Engineer: The target is ribosomal silencing factor RsfS from Actinomycetota: MAATPEALTQARQAAAAADDKLATDIVAIDVSEHLALTDVFVIASAPTDRQVQAIVSGVEKKMHEVGVKPLRREGEREGHWVLLDFGDIVVHVMQAEDRMFYQLERLWKDCPRVPLEGLGAATSPGADEPEGEGEVGV
The starting antibody Fv is: VH: EVQLVQSGAEVKKPGSSVKVSCKASGGTSSFVAYSWVRQAPGQGLEWMGVIILIFDMANYAQKFQGRVTITADESTSTAYMELSSLRSEDTAVYYCARNNLSRRPFESWGQGTLVTVSS VL: NFMLTQPHSVSESPGKTVTISCTRSSGSIGSYSIQWYQQRPGSAPTTVIYENNKRPSGVPDRFSGSIDSSSNSASLTISGLKTEDEADYYCQSRDTSVSIRVFGGGTKLTVL

This is the structural model for those sequences.
């Protein structure tokens, strides 16, 4: 079963907010065939607890602006690995050392990736079309 | 605060399997990892693997790949380690250790389970 | 794929200071955090230092940790030694390229 259009939209919005806060290695993974309640994992990294916390705040703010509130938070105080559960998507913001150790992407290496149009690329205002033109057809 | 209680000592024959349990009390979070560490008599600590509870995902040290299975049951707050094809060199004390994924150190260790493999 | 080398044993008198070294064979000691564990005979290990130099709640401040990039090593320092500090001590780091934790060989501390 594929992720819903609503989950895909939320995942891209969360990823963009993380990118705006300078998160690295942002990926979105369609896990809908493996999990009953969650369609997409969004995973992002930063080197410090303060940067992790800033990314978390940015994601929560963006999701609130689009009317989505978290059902659950884990780890926000410590800033090593923070889980934000929005229901249809789950956002993981991790310090790089923990992400490299646990290798979460490896668990779902066979799951489809959700294209993150234009994220991580330098663009001029009005100069580029969204890089998501090649979105995986599901 | 979180206490880990492991199953009792076992005596096993070569070629058999053992399954050690590790029950957590005083903590209910599923945002945790359980690691298994063993110590042969007179030897140091040897890390075997980890399970991340919320993903039901285990990673194993290369040495044990194919012989070890680490599982967990969220409803009972219990982690398990099963080691198959036992050899005499697998005689050791097996420890579980638990950490909250938001924190790095092993916050709790179980008391250890002696597994003796002998003819 | 790397080793953490510790002295087999160290000894020192009560009230004195001891330092236990932990040398990484390849890669930088500073790339990943170092933990230190204390294990008394017949007991499970307990954490005395994490993230190079932090103490868990309940660990006395006479326990301290440090990193030395020039010798590629970590150190556990115990000042004001007490007889209850007699134990085995293990350092531990990560090898994130293969997702494993590596322990040093252990150091037996004797308080004479």
């Amino acid at each position: 079963m594929a992720a819903t259009p609503e989950a895909l939209t939320q995942a891209r919005q969360a990823a963009a907010a993380a990118d705006d806060k300078l998160a690295t290695d942002i990926v979105a993974i369609d896990v809908s065939e493996h999990l009953a309640l969650t369609d997409v994992f969004v995973i992002a990294s930063a080197p410090t607890d303060r940067q992790v916390q800033a990314i978390v705040s940015g994601v929560e703010k963006k999701m609130h602006e689009v009317g989505v509130k978290p059902l659950r938070r884990e780890g926000e105080r410590e800033g090593h690995w923070v889980l934000l559960d929005f229901g249809d998507i789950v956002v993981h913001v991790m310090q790089a050392e923990d992400r490299m150790f646990y290798q979460l992407e490896r668990l779902w290496k066979d799951c489809p990736r959700v294209p993150l149009e234009g994220l991580g690329a330098a663009t001029s205002p009005g100069a580029d079309e969204p890089e998501g033109e090649g979105e995986v057809g599901v | 605060e979180v206490q880990l209680v492991q199953s009792g000592a076992e005596v096993k024959k070569p070629g058999s399997s053992v399954k050690v349990s590790c029950k957590a009390s005083g903590g209910t979070s599923s945002f945790v990892a359980y690691s298994w560490v063993r110590q042969a008599p007179g030897q140091g600590l040897e890390w075997m693997g980890v399970i991340i509870l919320i993903f039901d995902m285990a990673n194993y040290a290369q040495k044990f790949q194919g012989r070890v299975t680490i599982t967990a049951d969220e409803s009972t707050s219990t982690a398990y380690m099963e080691l198959s094809s036992l050899r005499s060199e697998d005689t050791a004390v097996y420890y579980c250790a638990r950490n909250n994924l938001s924190r790095r150190p092993f916050e709790s260790w179980g008391q250890g389970t002696l597994v003796t493999v002998s003819s | 794929n790397f080793m953490l080398t510790q002295p087999h044993s160290v000894s020192e008198s009560p009230g004195k200071t001891v330092t236990i070294s932990c040398t990484r064979s390849s890669g930088s000691i500073g790339s990943y955090s170092i933990q230190w564990y204390q294990q008394r005979p017949g007991s499970a290990p307990t954490t005395v230092i994490y993230e190079n130099n932090k103490r868990p709640s309940g660990v006395p401040d006479r326990f301290s940790g440090s990193i030395d990039s020039s010798s590629n090593s970590a150190s556990l320092t115990i000042s004001g030694l007490k007889t209850e500090d007699e134990a085995d001590y293990y350092c531990q780091s990560r090898d994130t390229s293969v997702s494993i934790r590596v322990f040093g060989g252990g150091t037996k501390l004797t308080v004479l």

Analyst: All structures and outcomes here are computed predictions about the interface, not measurements.

Engineer: Numbering each chain sequentially, is light-chain p.Arg94Phe with p.Ser99Thr a downgrade from the start?

Analyst: No, a predicted upgrade, and it becomes the parent. In CDR-L3, Phe94 gives up salt bridges to target Glu97 and Asp98 but stays against target Phe101. Position 99 loses its hydrogen bonds. The pose shifts and contacts form elsewhere, which may offset these losses.

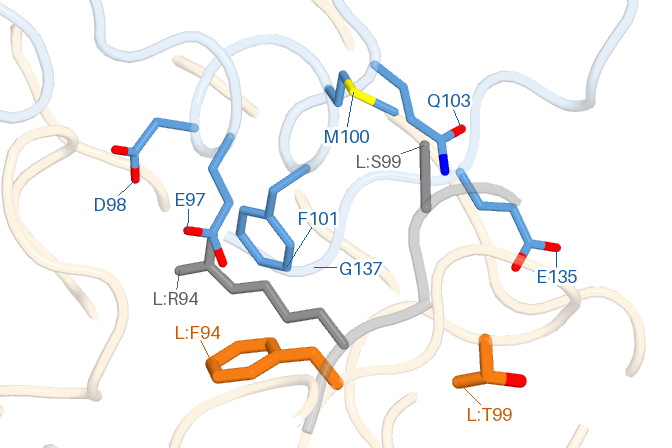
Light-chain p.Arg94Phe and p.Ser99Thr (old side chains gray, new orange) near target Glu97, Asp98, Phe101 and Gln103 (blue). Dashes in these pictures mark polar contacts in a single prediction; the text counts only contacts that most of the models share.

Engineer: True or false: light-chain p.Tyr32Asn with p.Phe94Val is predicted to favor binding.

Analyst: True, strongly, and both swaps carry forward. Tyr32 in CDR-L1 only grazes target Glu97, whereas Asn32 hydrogen-bonds to it, an amide suiting a carboxylate. Val94 still meets target Phe101. The pose shifts again, and neither swap can take sole credit.

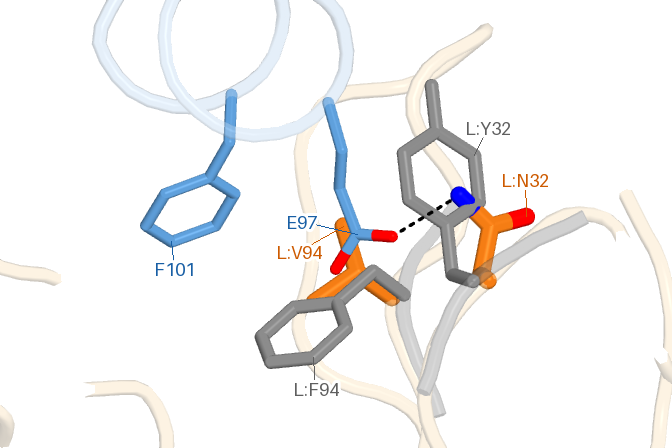
Light-chain p.Tyr32Asn and p.Phe94Val near target Glu97 and Phe101, with the old binder overlaid on the new pose.

Engineer: Does heavy-chain p.Ser102Thr with light-chain p.Arg101Lys reduce the modelled hold?

Analyst: Yes, sharply. Ser102 in CDR-H3 hydrogen-bonds to the target backbone at Gly75, His80 and Trp81; threonine instead rests against target Glu74 and Trp81. Lysine keeps arginine's contact with target Phe101. Threonine's branch may fit poorly, but either swap could be responsible.

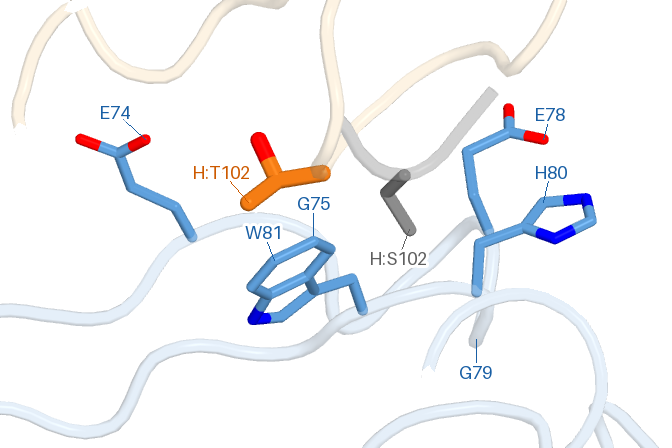
Heavy-chain p.Ser102Thr beside target Glu74, Gly75, His80 and Trp81.

Engineer: Is predicted binding lost with heavy-chain p.Phe55Tyr and light-chain p.Thr99Ser?

Analyst: No, it's gained in the prediction, making this mutant the parent. Tyr55 in CDR-H2 stays against target Phe41, His92 and Leu104, loses Trp81, and adds a hydrogen bond to His92, plausibly through its hydroxyl. The restored Ser99 keeps threonine's bond to target Gln103 and adds one to the Met100 backbone. Both may contribute.

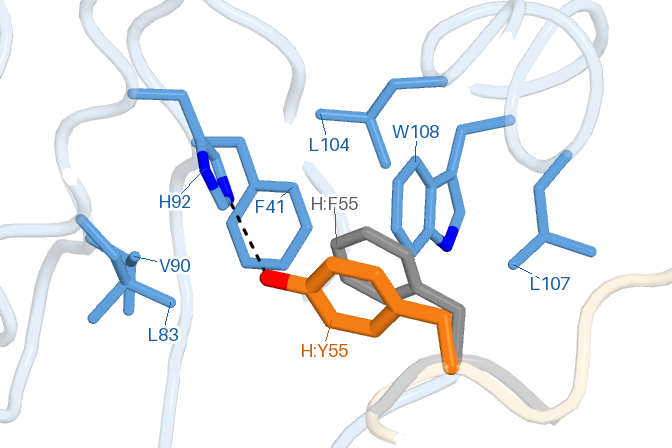
Heavy-chain p.Phe55Tyr among target Phe41, His92 and Leu104.

Engineer: Would heavy-chain p.Ala58Trp with p.Leu101Tyr be preferred over the parent?

Analyst: No, the parent is expected to bind far better. Position 58 in CDR-H2 loses its backbone hydrogen bond to target Arg106, and heavy-chain Tyr55 loses target His92. Tyr101 touches target Trp81 and Tyr102 as leucine does. The added bulk may displace CDR-H2.

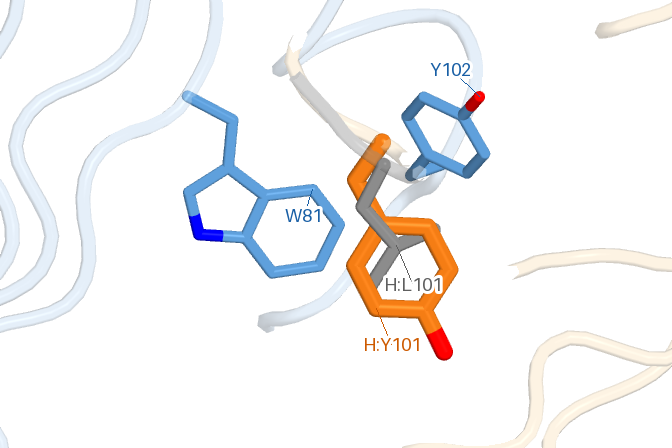
Heavy-chain p.Leu101Tyr beside target Trp81 and Tyr102.

Engineer: Evaluate heavy-chain p.Arg103Gly with light-chain p.Ile100Val: better, worse or equivalent?

Analyst: Equivalent as modelled, so the parent stays. Glycine removes a CDR-H3 salt bridge to target Glu78, suggesting that pairing is dispensable. Light-chain residue 100 only brushes target Phe101 either way.

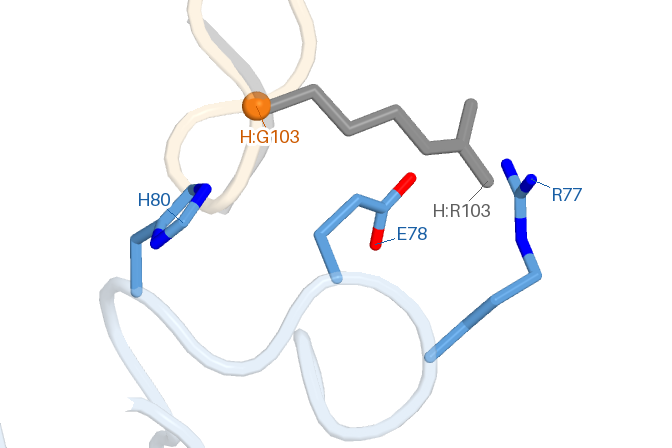
Heavy-chain p.Arg103Gly near target Glu78 and His80.

Engineer: Is heavy-chain p.Met57Ala with p.Arg103Gly a downgrade?

Analyst: No, a predicted lateral move, and it isn't kept. Met57 in CDR-H2 lies along target Leu104, Arg106 and Leu107, while alanine reaches only Leu107. The bridge to target Glu78 disappears again. New contacts elsewhere may compensate.

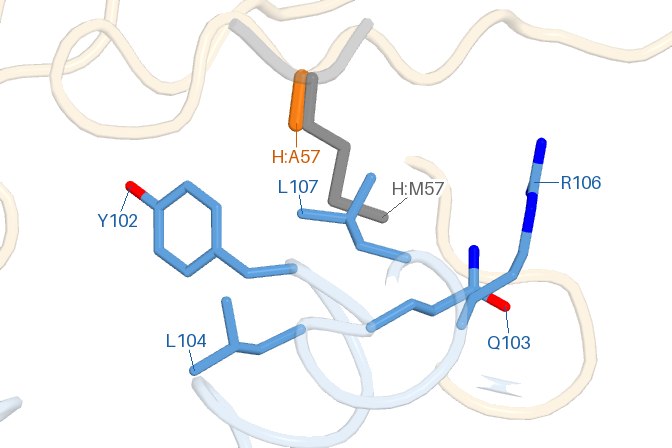
Heavy-chain p.Met57Ala near target Leu104, Arg106 and Leu107.

Engineer: True or false: heavy-chain p.Ser102Ala with light-chain p.Ile100Ala is expected to favor binding.

Analyst: False; predicted binding is about the same. Ala102 trades serine's hydrogen bonds for contact with target Glu78, and Ala100 remains peripheral. Losing those bonds therefore seems insufficient to explain the result for the threonine and lysine mutant.

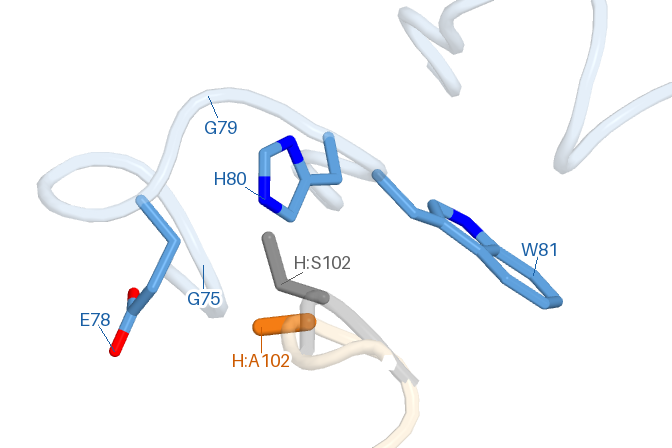
Heavy-chain p.Ser102Ala near target Gly75, Glu78, His80 and Trp81.

Engineer: Does heavy-chain p.Leu101Met with light-chain p.Thr96Leu loosen the computed hold?

Analyst: Yes, it does. Methionine retains contact with target Trp81 and Tyr102. In CDR-L3, Thr96 touches target Met100, while Leu96 also reaches Glu97 and Phe101. The contacts don't readily explain the decline.

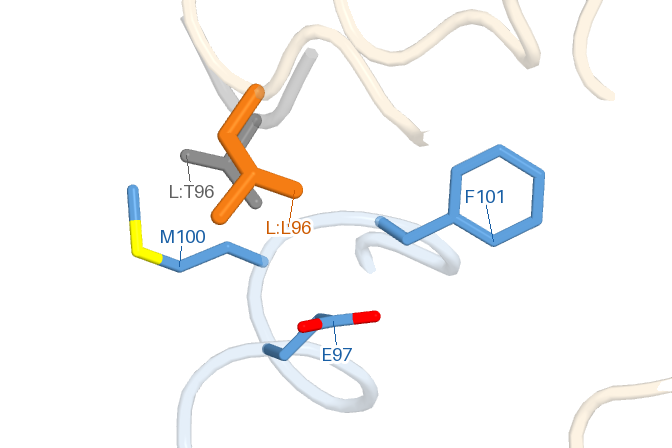
Light-chain p.Thr96Leu beside target Glu97, Met100 and Phe101.

Engineer: Is modelled binding lost with heavy-chain p.Met57Gln and light-chain p.Asn32Asp?

Analyst: No, it's predicted to be preserved, and the parent stays. Gln57 exchanges some packing for hydrogen bonds to the target backbone at Tyr102 and Gln103. Asp32 brings a like charge near target Glu97. These effects may cancel, or both may be small.

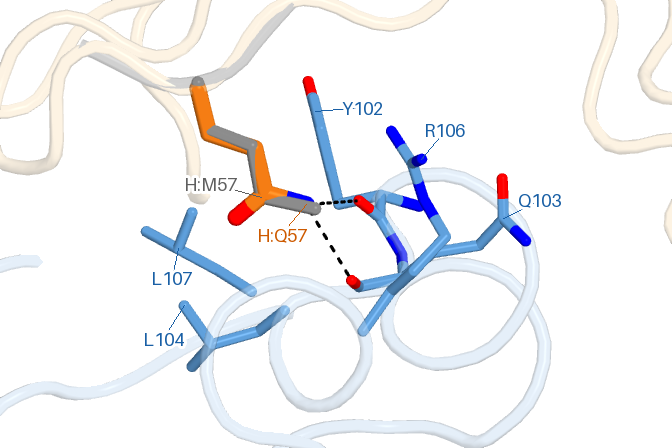
Heavy-chain p.Met57Gln near target Tyr102, Gln103 and Leu107.

Engineer: Would heavy-chain p.Ala33Phe with light-chain p.Ser99Tyr be preferred?

Analyst: No, predicted binding is much better for the parent. Ala33 in CDR-H1 hardly reaches target Tyr102; phenylalanine presses against it and Trp81, while heavy-chain Leu101 loses its contact with that tyrosine. Tyr99 touches target Gln103 without serine's hydrogen bonds. Either ring may crowd the interface.

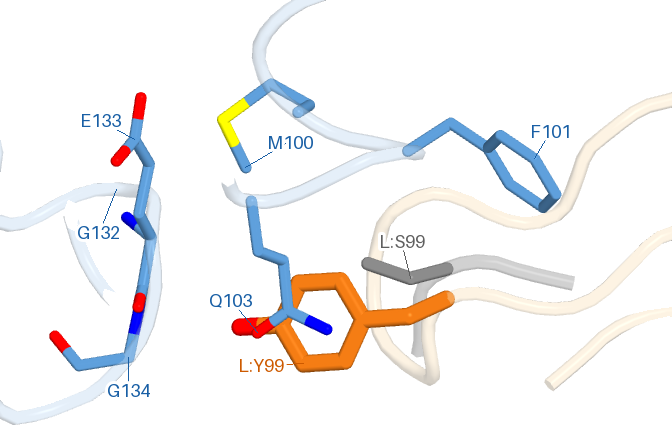
Light-chain p.Ser99Tyr near target Met100, Phe101 and Gln103.

Engineer: Evaluate heavy-chain p.Phe31Leu with p.Ile52Val: better, worse or equivalent?

Analyst: A far worse binder, by prediction. Leu31 in CDR-H1 still contacts target Glu74, Trp81 and Leu83, even adding a backbone hydrogen bond, and Val52 in CDR-H2 still meets target Tyr102. The contacts leave this unexplained, though smaller side chains may fill the space less well.

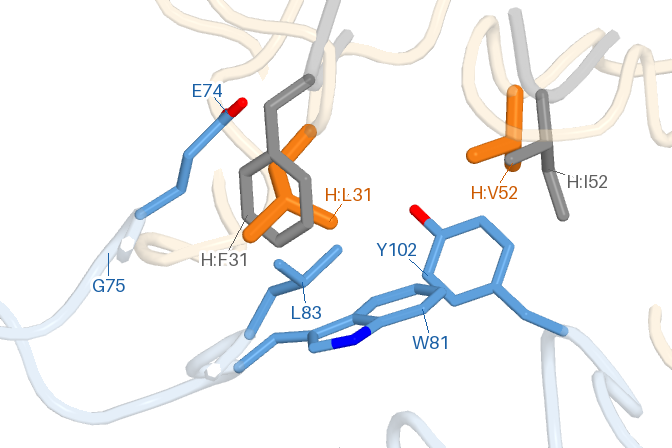
Heavy-chain p.Phe31Leu and p.Ile52Val near target Glu74, Trp81, Leu83 and Tyr102.

Engineer: Should heavy-chain p.Phe31Tyr with p.Val50Leu count as a downgrade?

Analyst: No, essentially a lateral move in the prediction. Tyr31 keeps phenylalanine's packing and adds hydrogen bonds to target Trp81. Leu50 in CDR-H2 settles against target Phe101 and Tyr102, which valine only skims. The extra contacts bring no clear gain.

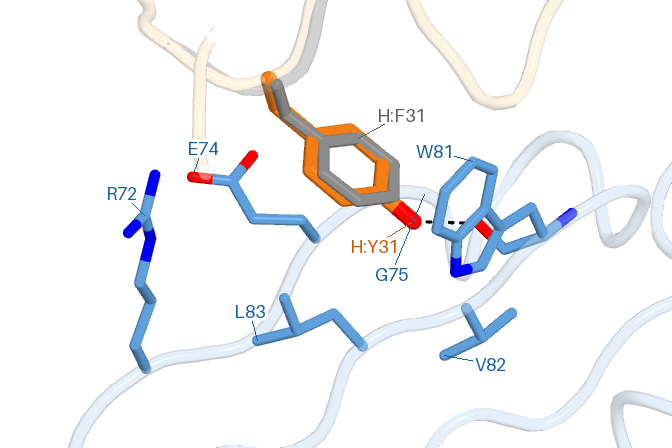
Heavy-chain p.Phe31Tyr beside target Glu74, Trp81 and Leu83.

Engineer: True or false: light-chain p.Ser33Ala with p.Ser99Ala favors predicted binding.

Analyst: False; it is essentially unaffected. Ala33 in CDR-L1 loses the side-chain hydrogen bond to target Glu97 but keeps the backbone one. Ala99 loses its hydrogen bonds yet still touches target Phe101 and Gln103. Light-chain Asn32 gains a bond to target Glu97, perhaps compensating.

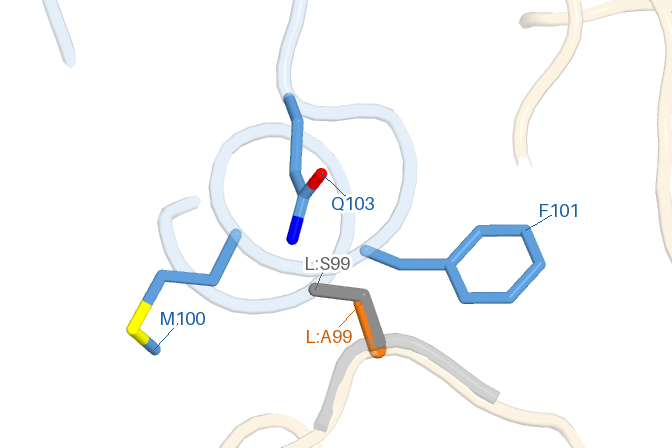
Light-chain p.Ser99Ala near target Met100, Phe101 and Gln103.

Engineer: Which design is best overall?

Analyst: The fourth mutant, predicted to bind far better than the start, with a confidently modelled interface. Its net swaps are heavy-chain p.Phe55Tyr and light-chain p.Tyr32Asn and p.Arg94Val: VH: EVQLVQSGAEVKKPGSSVKVSCKASGGTSSFVAYSWVRQAPGQGLEWMGVIILIYDMANYAQKFQGRVTITADESTSTAYMELSSLRSEDTAVYYCARNNLSRRPFESWGQGTLVTVSS VL: NFMLTQPHSVSESPGKTVTISCTRSSGSIGSNSIQWYQQRPGSAPTTVIYENNKRPSGVPDRFSGSIDSSSNSASLTISGLKTEDEADYYCQSVDTSVSIRVFGGGTKLTVL

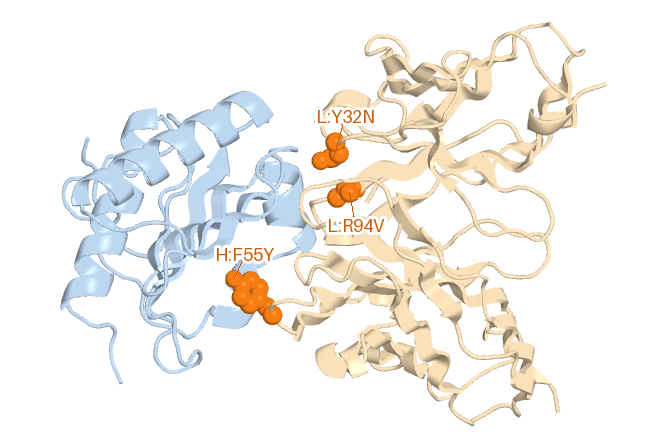
The final complex, target pale blue and binder pale orange, with side chains that differ from the start as orange spheres.

Engineer: What does this target want from a binder?

Analyst: The swaps come in pairs, so single-position preferences are inferences. On the heavy chain, predictions favor an aromatic ring at 31, with Ile52 and Leu101, around target Trp81 and Tyr102, and Tyr55 bonding to target His92. On the light chain, they favor a compact hydrophobic residue at 94 against target Phe101, a small polar residue at 32 near target Glu97, and a small residue at 99. Heavy-chain 57 and 103 appear tolerant.

They disfavor shrinking heavy-chain 31 and 52 together, combining heavy-chain Thr102 with light-chain Lys101, or combining heavy-chain Met101 with light-chain Leu96. They also disfavor the paired large rings at heavy-chain 58 and 101, and at heavy-chain 33 and light-chain 99. Fit around the target's aromatic residues seems to matter more than accumulating salt bridges or hydrogen bonds.